Interviewer: The target is the sulfur carrier subunit of molybdopterin synthase, from Alphaproteobacteria: MKVNFLYFSWIREILGKREETIDIPSSIKTVMQLLDWQRNRGNDYAIVFEKRRSEVRIAIDLQHVKNDTHLKNPKEIAFFPPVTGG

The starting binder is a nanobody: QVQLAESGGGLVQAGGSLRLSCAASGRSISDYTMGWFRQAPGKERDFVAGISEIGGRTYYADSVKGRFTITRDNYKNTLYLQMDSLKPEDTAVYYCKGINFYFLGAGDSDVWGQGTLVTVSS

Backbone model:
Amino acid sequence: MKVNFLYFSWIREILGKREETIDIPSSIKTVMQLLDWQRNRGNDYAIVFEKRRSEVRIAIDLQHVKNDTHLKNPKEIAFFPPVTGG
Amino acid sequence: QVQLAESGGGLVQAGGSLRLSCAASGRSISDYTMGWFRQAPGKERDFVAGISEIGGRTYYADSVKGRFTITRDNYKNTLYLQMDSLKPEDTAVYYCKGINFYFLGAGDSDVWGQGTLVTVSS
Repeated sequence: MKVNFLYFSWIREILGKREETIDIPSSIKTVMQLLDWQRNRGNDYAIVFEKRRSEVRIAIDLQHVKNDTHLKNPKEIAFFPPVTGG
Repeated sequence: QVQLAESGGGLVQAGGSLRLSCAASGRSISDYTMGWFRQAPGKERDFVAGISEIGGRTYYADSVKGRFTITRDNYKNTLYLQMDSLKPEDTAVYYCKGINFYFLGAGDSDVWGQGTLVTVSS
């Protein structure tokens, strides 16, 4: 399924891109599976989605999600840093 | 702080059209990824359409793709949803939403409007 990924802040800087449209495997059903898939896409992706995974937050179609959230035909997934204040 | 106000809802027959507006005040919507959601009676609030602040890319739920068009006018600080070929299952309260992904957790980072009712009769 084709999904648009958005990357913000230090995530964007490490990956060298602010967005990409990617066809993800239909076997990926949850946010946790998506993160595992992302970390296996290359060295820069492993830095973001494995080594600094705890510093990555996710929104799917403008909604905040948890790691066990199921991907229900997502159109856009944003990857961004955690809240620094409040 | 940012406030969102929806308008343009009403009663329309199946096959008809409506245009929803979401007027923003307090901050520019150019800093936000914006979207529309809807909540039918007894259902959860579902995603309808979004428009990113980066490049203005639009995306739609499968149930509305090809029938609905999201746009924004940064000069008027207003988000629009053009709804064509309306069906009875489109009946819902429609909500405008904005998220600033650089500012999450602050009161201005994730904002909802109050909603506008759309009723599509068969």

How does it sit on the target?

Designer: Every structure here is predicted, and every outcome is computed from those models rather than measured. Numbering runs sequentially along each chain, not by an antibody scheme.

In the binder's CDR3, F101 lies on a hydrophobic patch formed by the target's strand residues F8, A59, A78 and F80, with binder Y102 and L104 alongside. The target's loop residue L62 meets binder T33, F37, K97 and I99. CDR2 makes more polar contacts, including salt bridges from binder R57 to target E19 and from binder D62 to target K75.

Interviewer: What happens with Y59F in CDR2 plus F101P, Y102R and L104K in CDR3?

Designer: The predicted effect is negative, and the binder can no longer be placed reliably. Y59F removes the hydroxyl that hydrogen-bonds to target E76. CDR3 trades side chains that cover target F8, F80 and V83 for a proline and positive charges. Any of these could contribute.

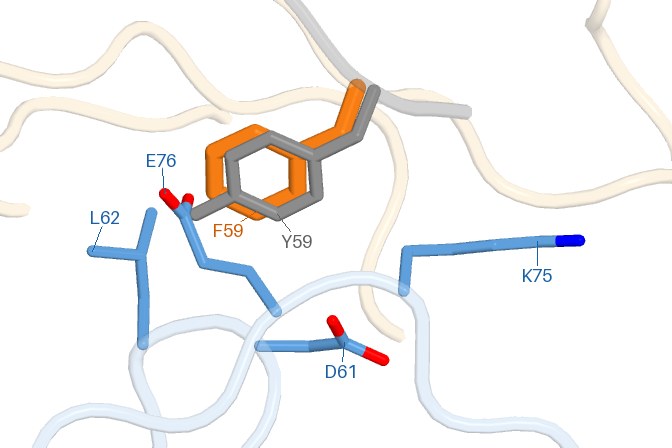
Y59F near target D61, K75 and E76, with the old side chain gray, the new one orange and target residues blue. Throughout, dashed lines are the polar contacts of just the one model drawn; the text goes by what most predictions agree on, which may be fewer bonds.

Interviewer: And G35Y, E53I, Y59K and G105V, spread across the CDRs?

Designer: The modelled interface deteriorates sharply, leaving no dependable pose. Binder G35, E53 and G105 originally just graze target L62, F8 and V83, respectively. Larger residues may not fit at the glycines, and a lysine at 59 might repel target K75, but the causes can't be separated.

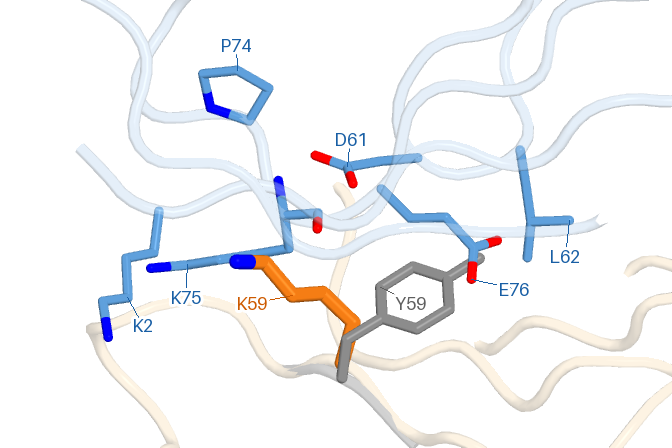
Y59K laid onto the earlier pose, near target D61, K75 and E76.

Interviewer: What does F101V do alone?

Designer: It is computed to be strongly unfavorable. The phenylalanine spans target F8, A59, A78 and F80, whereas the valine design has no settled position. Valine is hydrophobic too, but short and branched, so I infer that this patch needs reach and a broad face as well.

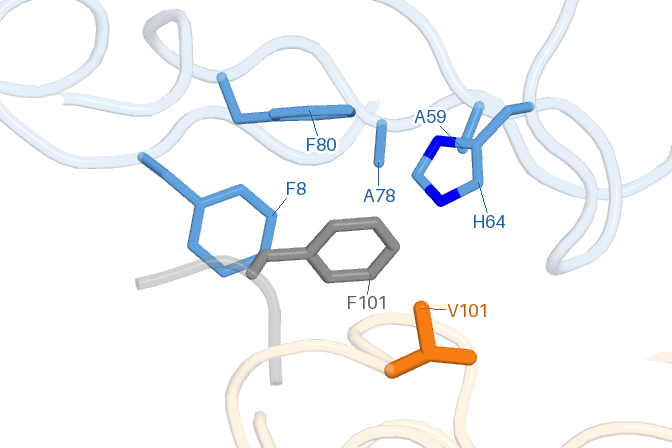
F101V superimposed on the earlier pose, with target F8, A59, A78 and F80.

Interviewer: How about G50Y, Y59T, F101I and G105E?

Designer: That set is predicted to diminish binding greatly, and its placement is uncertain. Isoleucine offers no ring to target F8 and F80, and threonine may fall short of target E76. The glycine mutations also add bulk near target L62 and charge near V83.

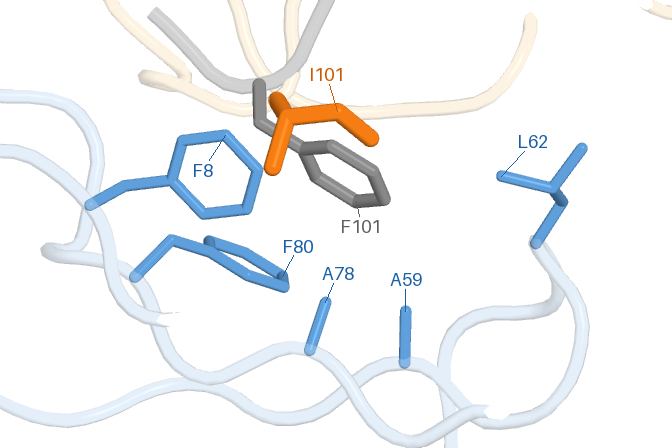
F101I among target F8, A59, L62, A78 and F80.

Interviewer: What about F101M, with S52K and Y59D in CDR2?

Designer: The predicted effect is strongly negative, with no trustworthy pose. Methionine is long, but lacks the flat face that phenylalanine presents to the patch. Binder S52 and Y59 both lie by target E76, so new charges there may also be disruptive.

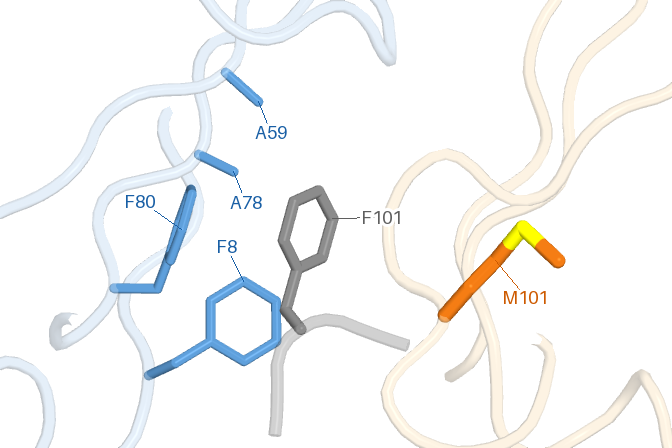
F101M overlaid on the earlier pose, beside target F8, A59, A78 and F80.

Interviewer: How does I99T, in CDR3, fare?

Designer: It is computed to be unfavorable. Binder I99 rests against target L62, while the threonine's contacts can't be established. A smaller, more polar side chain probably covers that leucine less well.

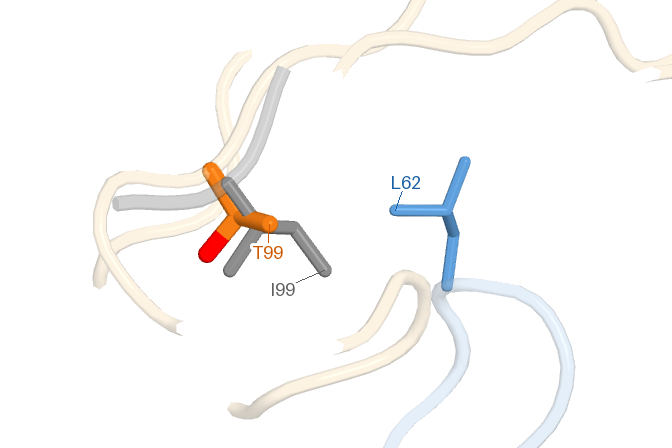
I99T laid onto the earlier pose, next to target L62.

Interviewer: And K97Y, at the base of that loop?

Designer: The modelled interface deteriorates. The lysine donates a hydrogen bond to the backbone of target L62, and with tyrosine the pose becomes unclear. A rigid ring may be unable to put a donor where the flexible lysine does.

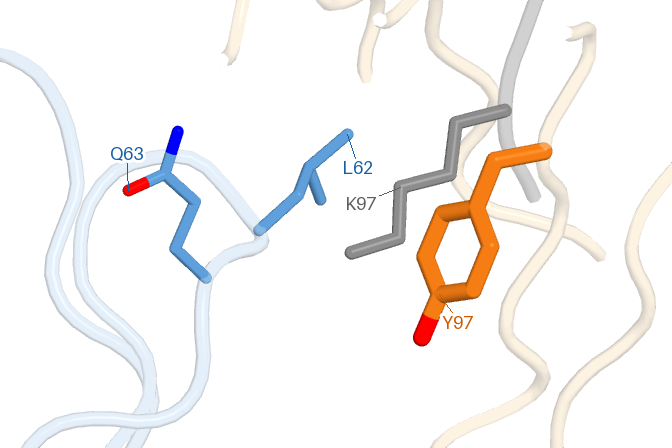
K97Y beside target L62 and Q63.

Interviewer: What comes of T33L in CDR1 with F101D, Y102L and L104R?

Designer: Together they are predicted to diminish binding severely, and no clear arrangement emerges. Aspartate would bring a charge to the hydrophobic patch, where burial is likely costly. But the residues meeting target L62, S9 and V83 also change, so the blame may be shared.

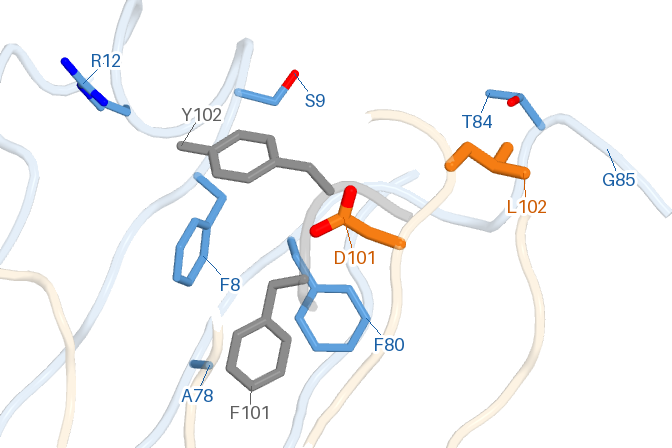
F101D and Y102L on the earlier pose, with target F8, S9, R12 and F80.

Interviewer: What about I54L and R57K in CDR2, plus L104R?

Designer: The predicted effect is about neutral. Binder I54 touches target F8 and R18, while leucine finds no consistent partner. K57 preserves the salt bridge to target E19, and binder Y59 switches its hydrogen bond from target E76 to N4. R104 still lies against target F80 and V83, plausibly through its aliphatic stem. None of this is carried forward.

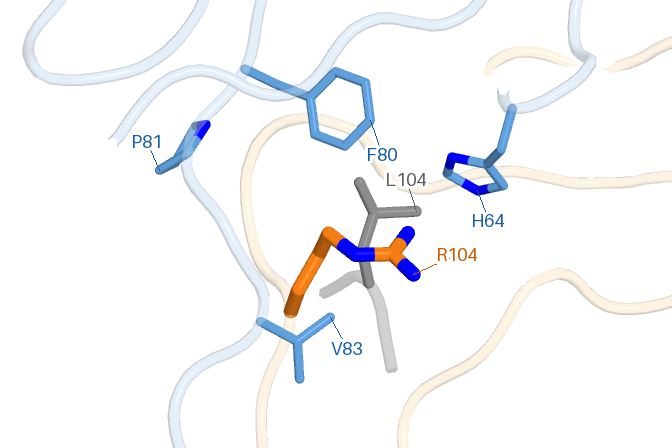
L104R near target H64, F80, P81 and V83.

Interviewer: And F101N by itself?

Designer: The modelled interface deteriorates badly, and the binder has no reliable orientation. Asparagine is small and polar, so it probably cannot replace the ring's hydrophobic contact with target F8 and F80.

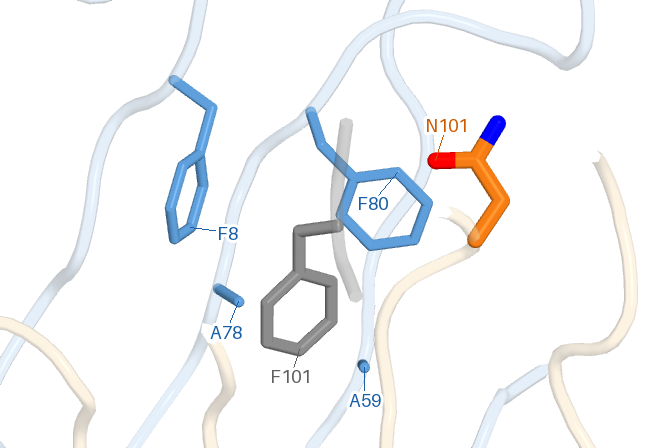
F101N superimposed on the earlier pose, among target F8, A59, A78 and F80.

Interviewer: How do S52G, F101L and L104T turn out?

Designer: They are computed to be highly unfavorable, with the pose unresolved. Each trims a side chain: S52 near target L6 and E76, F101 on the patch, and L104 against target F80 and V83. Lost surface coverage is a plausible cause, though leucine's share isn't isolated.

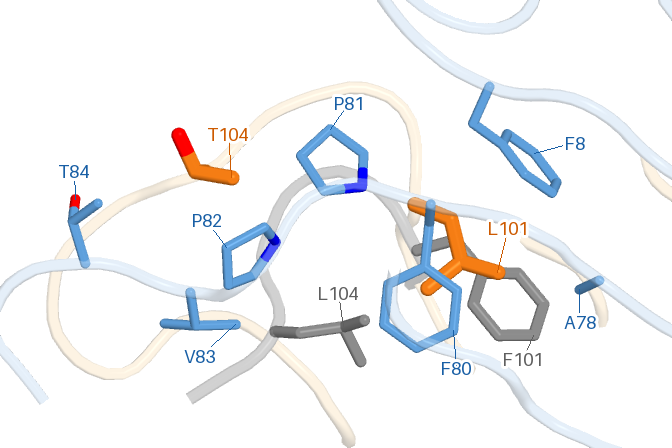
F101L and L104T with target F8, A78, F80 and V83.

Interviewer: What does G50I do in CDR2?

Designer: It is predicted to diminish binding sharply. The glycine only brushes target L62, and the isoleucine design can't be positioned with confidence. There may be no room for a branched side chain, either against the target or within the nanobody. Light contact needn't mean free space.

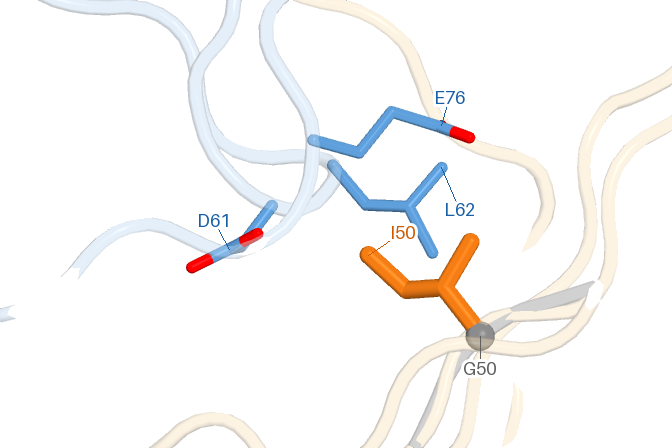
G50I overlaid on the earlier pose, near target D61, L62 and E76.

Interviewer: And G105P in CDR3?

Designer: Predicted binding is essentially unchanged. The glycine skims target V83, the proline makes no lasting contact, and binder L104 loses touch with target F80. Those contacts seem dispensable here. The starting sequence remains the working design.

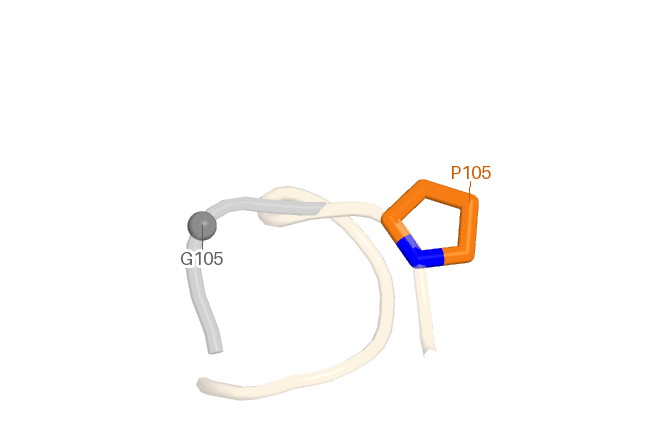
G105P with the old binder laid onto the new pose and no target residue close enough to draw.

Interviewer: What happens with R57Y, F101W and D110Y?

Designer: The predicted effect is negative, and the new contacts are uncertain. R57Y gives up the salt bridge to target E19, and D110Y replaces a hydrogen-bond partner of target H64. Tryptophan might be oversized for the patch, but this combination can't establish that.

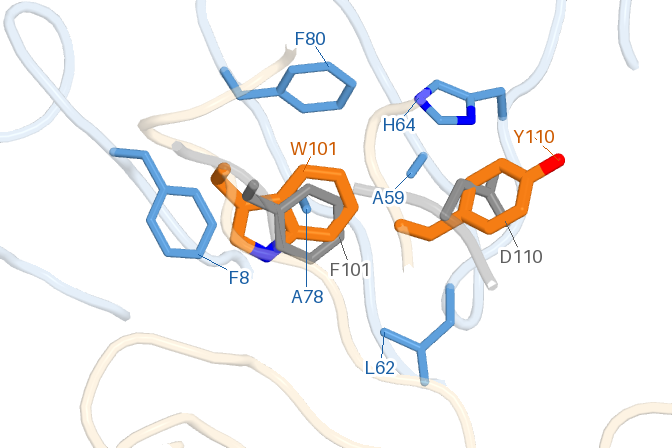
F101W and D110Y near target F8, L62, H64 and F80.

Interviewer: What about R57I, Y59N and Y102Q?

Designer: The modelled interface improves, and this becomes the working design. I57 loses the salt bridge but lies against target N4 and E19. N59 hydrogen-bonds to target N4 as well as E76, while giving up contact with D61. Q102 stays against target F8 and adds a hydrogen bond to the backbone of S9. Binder F47 also gains contact with target K75. The added contacts may outweigh the losses, but no single mutation can take the credit.

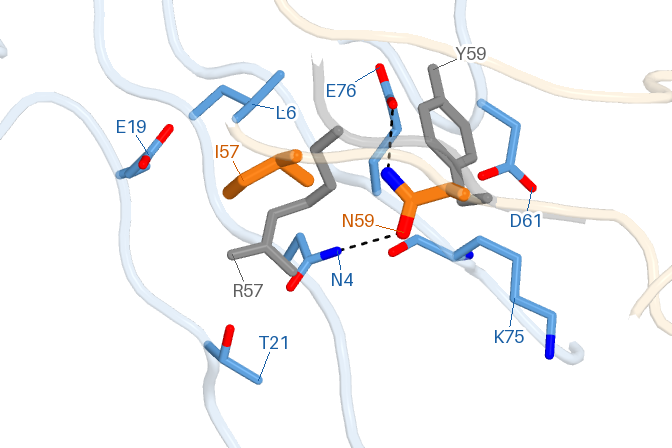
Y59N and R57I with target N4, E19, K75 and E76.

Interviewer: On that background, what does F101Y do?

Designer: It is predicted to boost binding, and joins the working design. Tyrosine keeps the contacts with target F8, A59, A78 and F80, consistent with the patch suiting a six-membered aromatic ring. It drops the contact with target L62 that phenylalanine has in this background, and binder Q102 loses its bond to target S9. The contacts don't explain the gain.

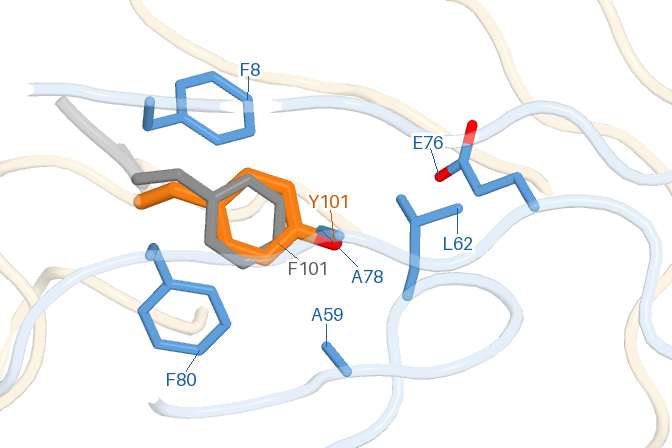
F101Y among target F8, A59, L62, E76, A78 and F80.

Interviewer: And T33S, I57R, N59Y and L104R?

Designer: They are computed to be favorable, and all are carried forward. Binder positions 57 and 59 revert, restoring the salt bridge to target E19 and the contact with D61. At 104, leucine's contact with target F80 gives way to arginine lying against target T84 and hydrogen-bonding to it. Those bonds use the binder's backbone, so they don't show a need for positive charge.

S33 only grazes target L6 and L62, and binder F47 loses contact with target L62 and K75. Meanwhile binder S52 gains a hydrogen bond to target E76, E53 meets target F8, and I54 reaches target L6. The benefit may come from this broader adjustment.

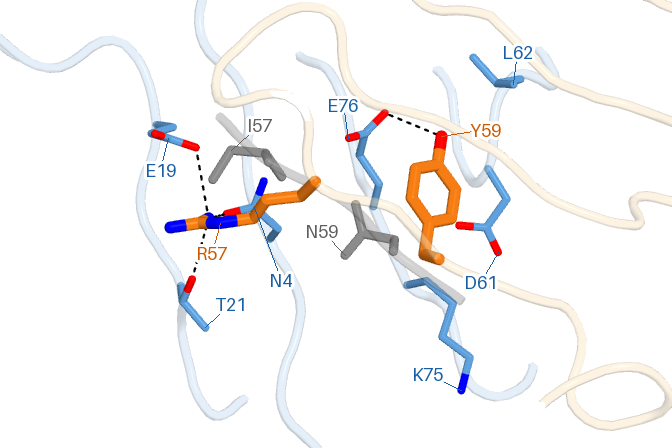
N59Y and I57R beside target N4, E19, D61, K75 and E76.

Interviewer: How do I54V, Y101G and R104L fare?

Designer: The modelled interface deteriorates drastically, with no convincing pose. Glycine strips the ring from the patch, valine shortens a side chain touching target L6, F8, R18 and E19, and leucine may undo the arrangement at target T84. The earlier single mutations make the missing ring my main suspect. The working design stands.

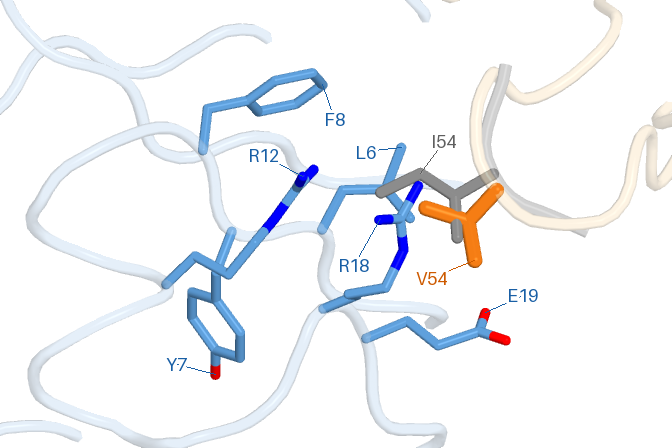
I54V near target L6, F8, R18 and E19.

Interviewer: What does Y101H do?

Designer: Its predicted effect is strongly negative. Histidine still touches target F8, A78 and F80, but no longer A59. Its smaller, more polar ring probably fills the hydrophobic patch poorly, even though most of its neighbors stay the same.

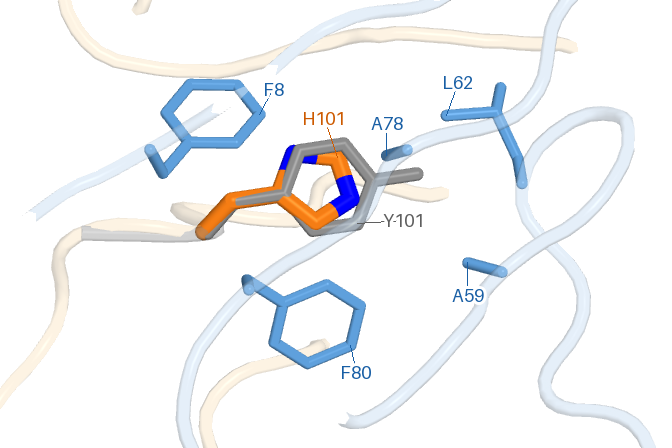
Y101H with target F8, A59, L62, A78 and F80.

Interviewer: Which design is best overall?

Designer: The one that differs from the start by T33S, F101Y, Y102Q and L104R. Its interface is confidently modelled and computed to be far more favorable than the original. Its sequence is: QVQLAESGGGLVQAGGSLRLSCAASGRSISDYSMGWFRQAPGKERDFVAGISEIGGRTYYADSVKGRFTITRDNYKNTLYLQMDSLKPEDTAVYYCKGINYQFRGAGDSDVWGQGTLVTVSS

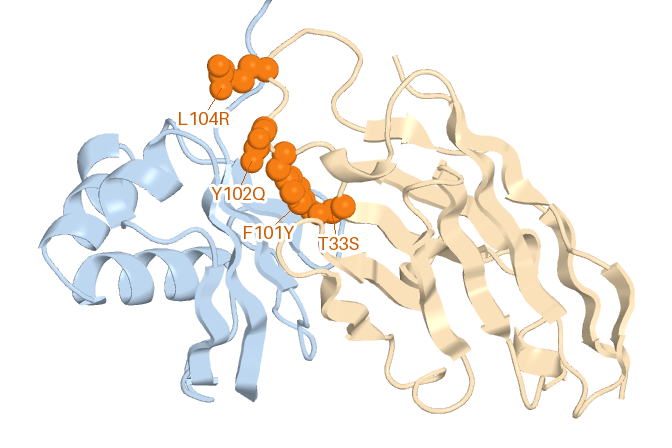
The final complex, with the target pale blue, the binder pale orange and side chains that differ from the start as orange spheres.

Interviewer: So what does this target want from a binder?

Designer: Above all, the predictions favor a six-membered aromatic ring at binder position 101, tyrosine ahead of phenylalanine, over target F8, A59, A78 and F80. Around target L62, they favor keeping the binder's hydrophobic I99, the hydrogen-bond donor K97 and the tiny G50.

Elsewhere the evidence comes from combined mutations. The favored design has isoleucine at 54 against target L6 and F8, arginine at 57 paired with target E19, and tyrosine at 59 bonded to target E76, though isoleucine at 57 with asparagine at 59 is also accommodated. Glutamine at 102 and arginine at 104 suit the edge of the patch, by target F8 and T84.

The predictions argue against small, aliphatic or strongly polar residues at 101, histidine included, and against branched bulk at 50, threonine at 99 and tyrosine at 97.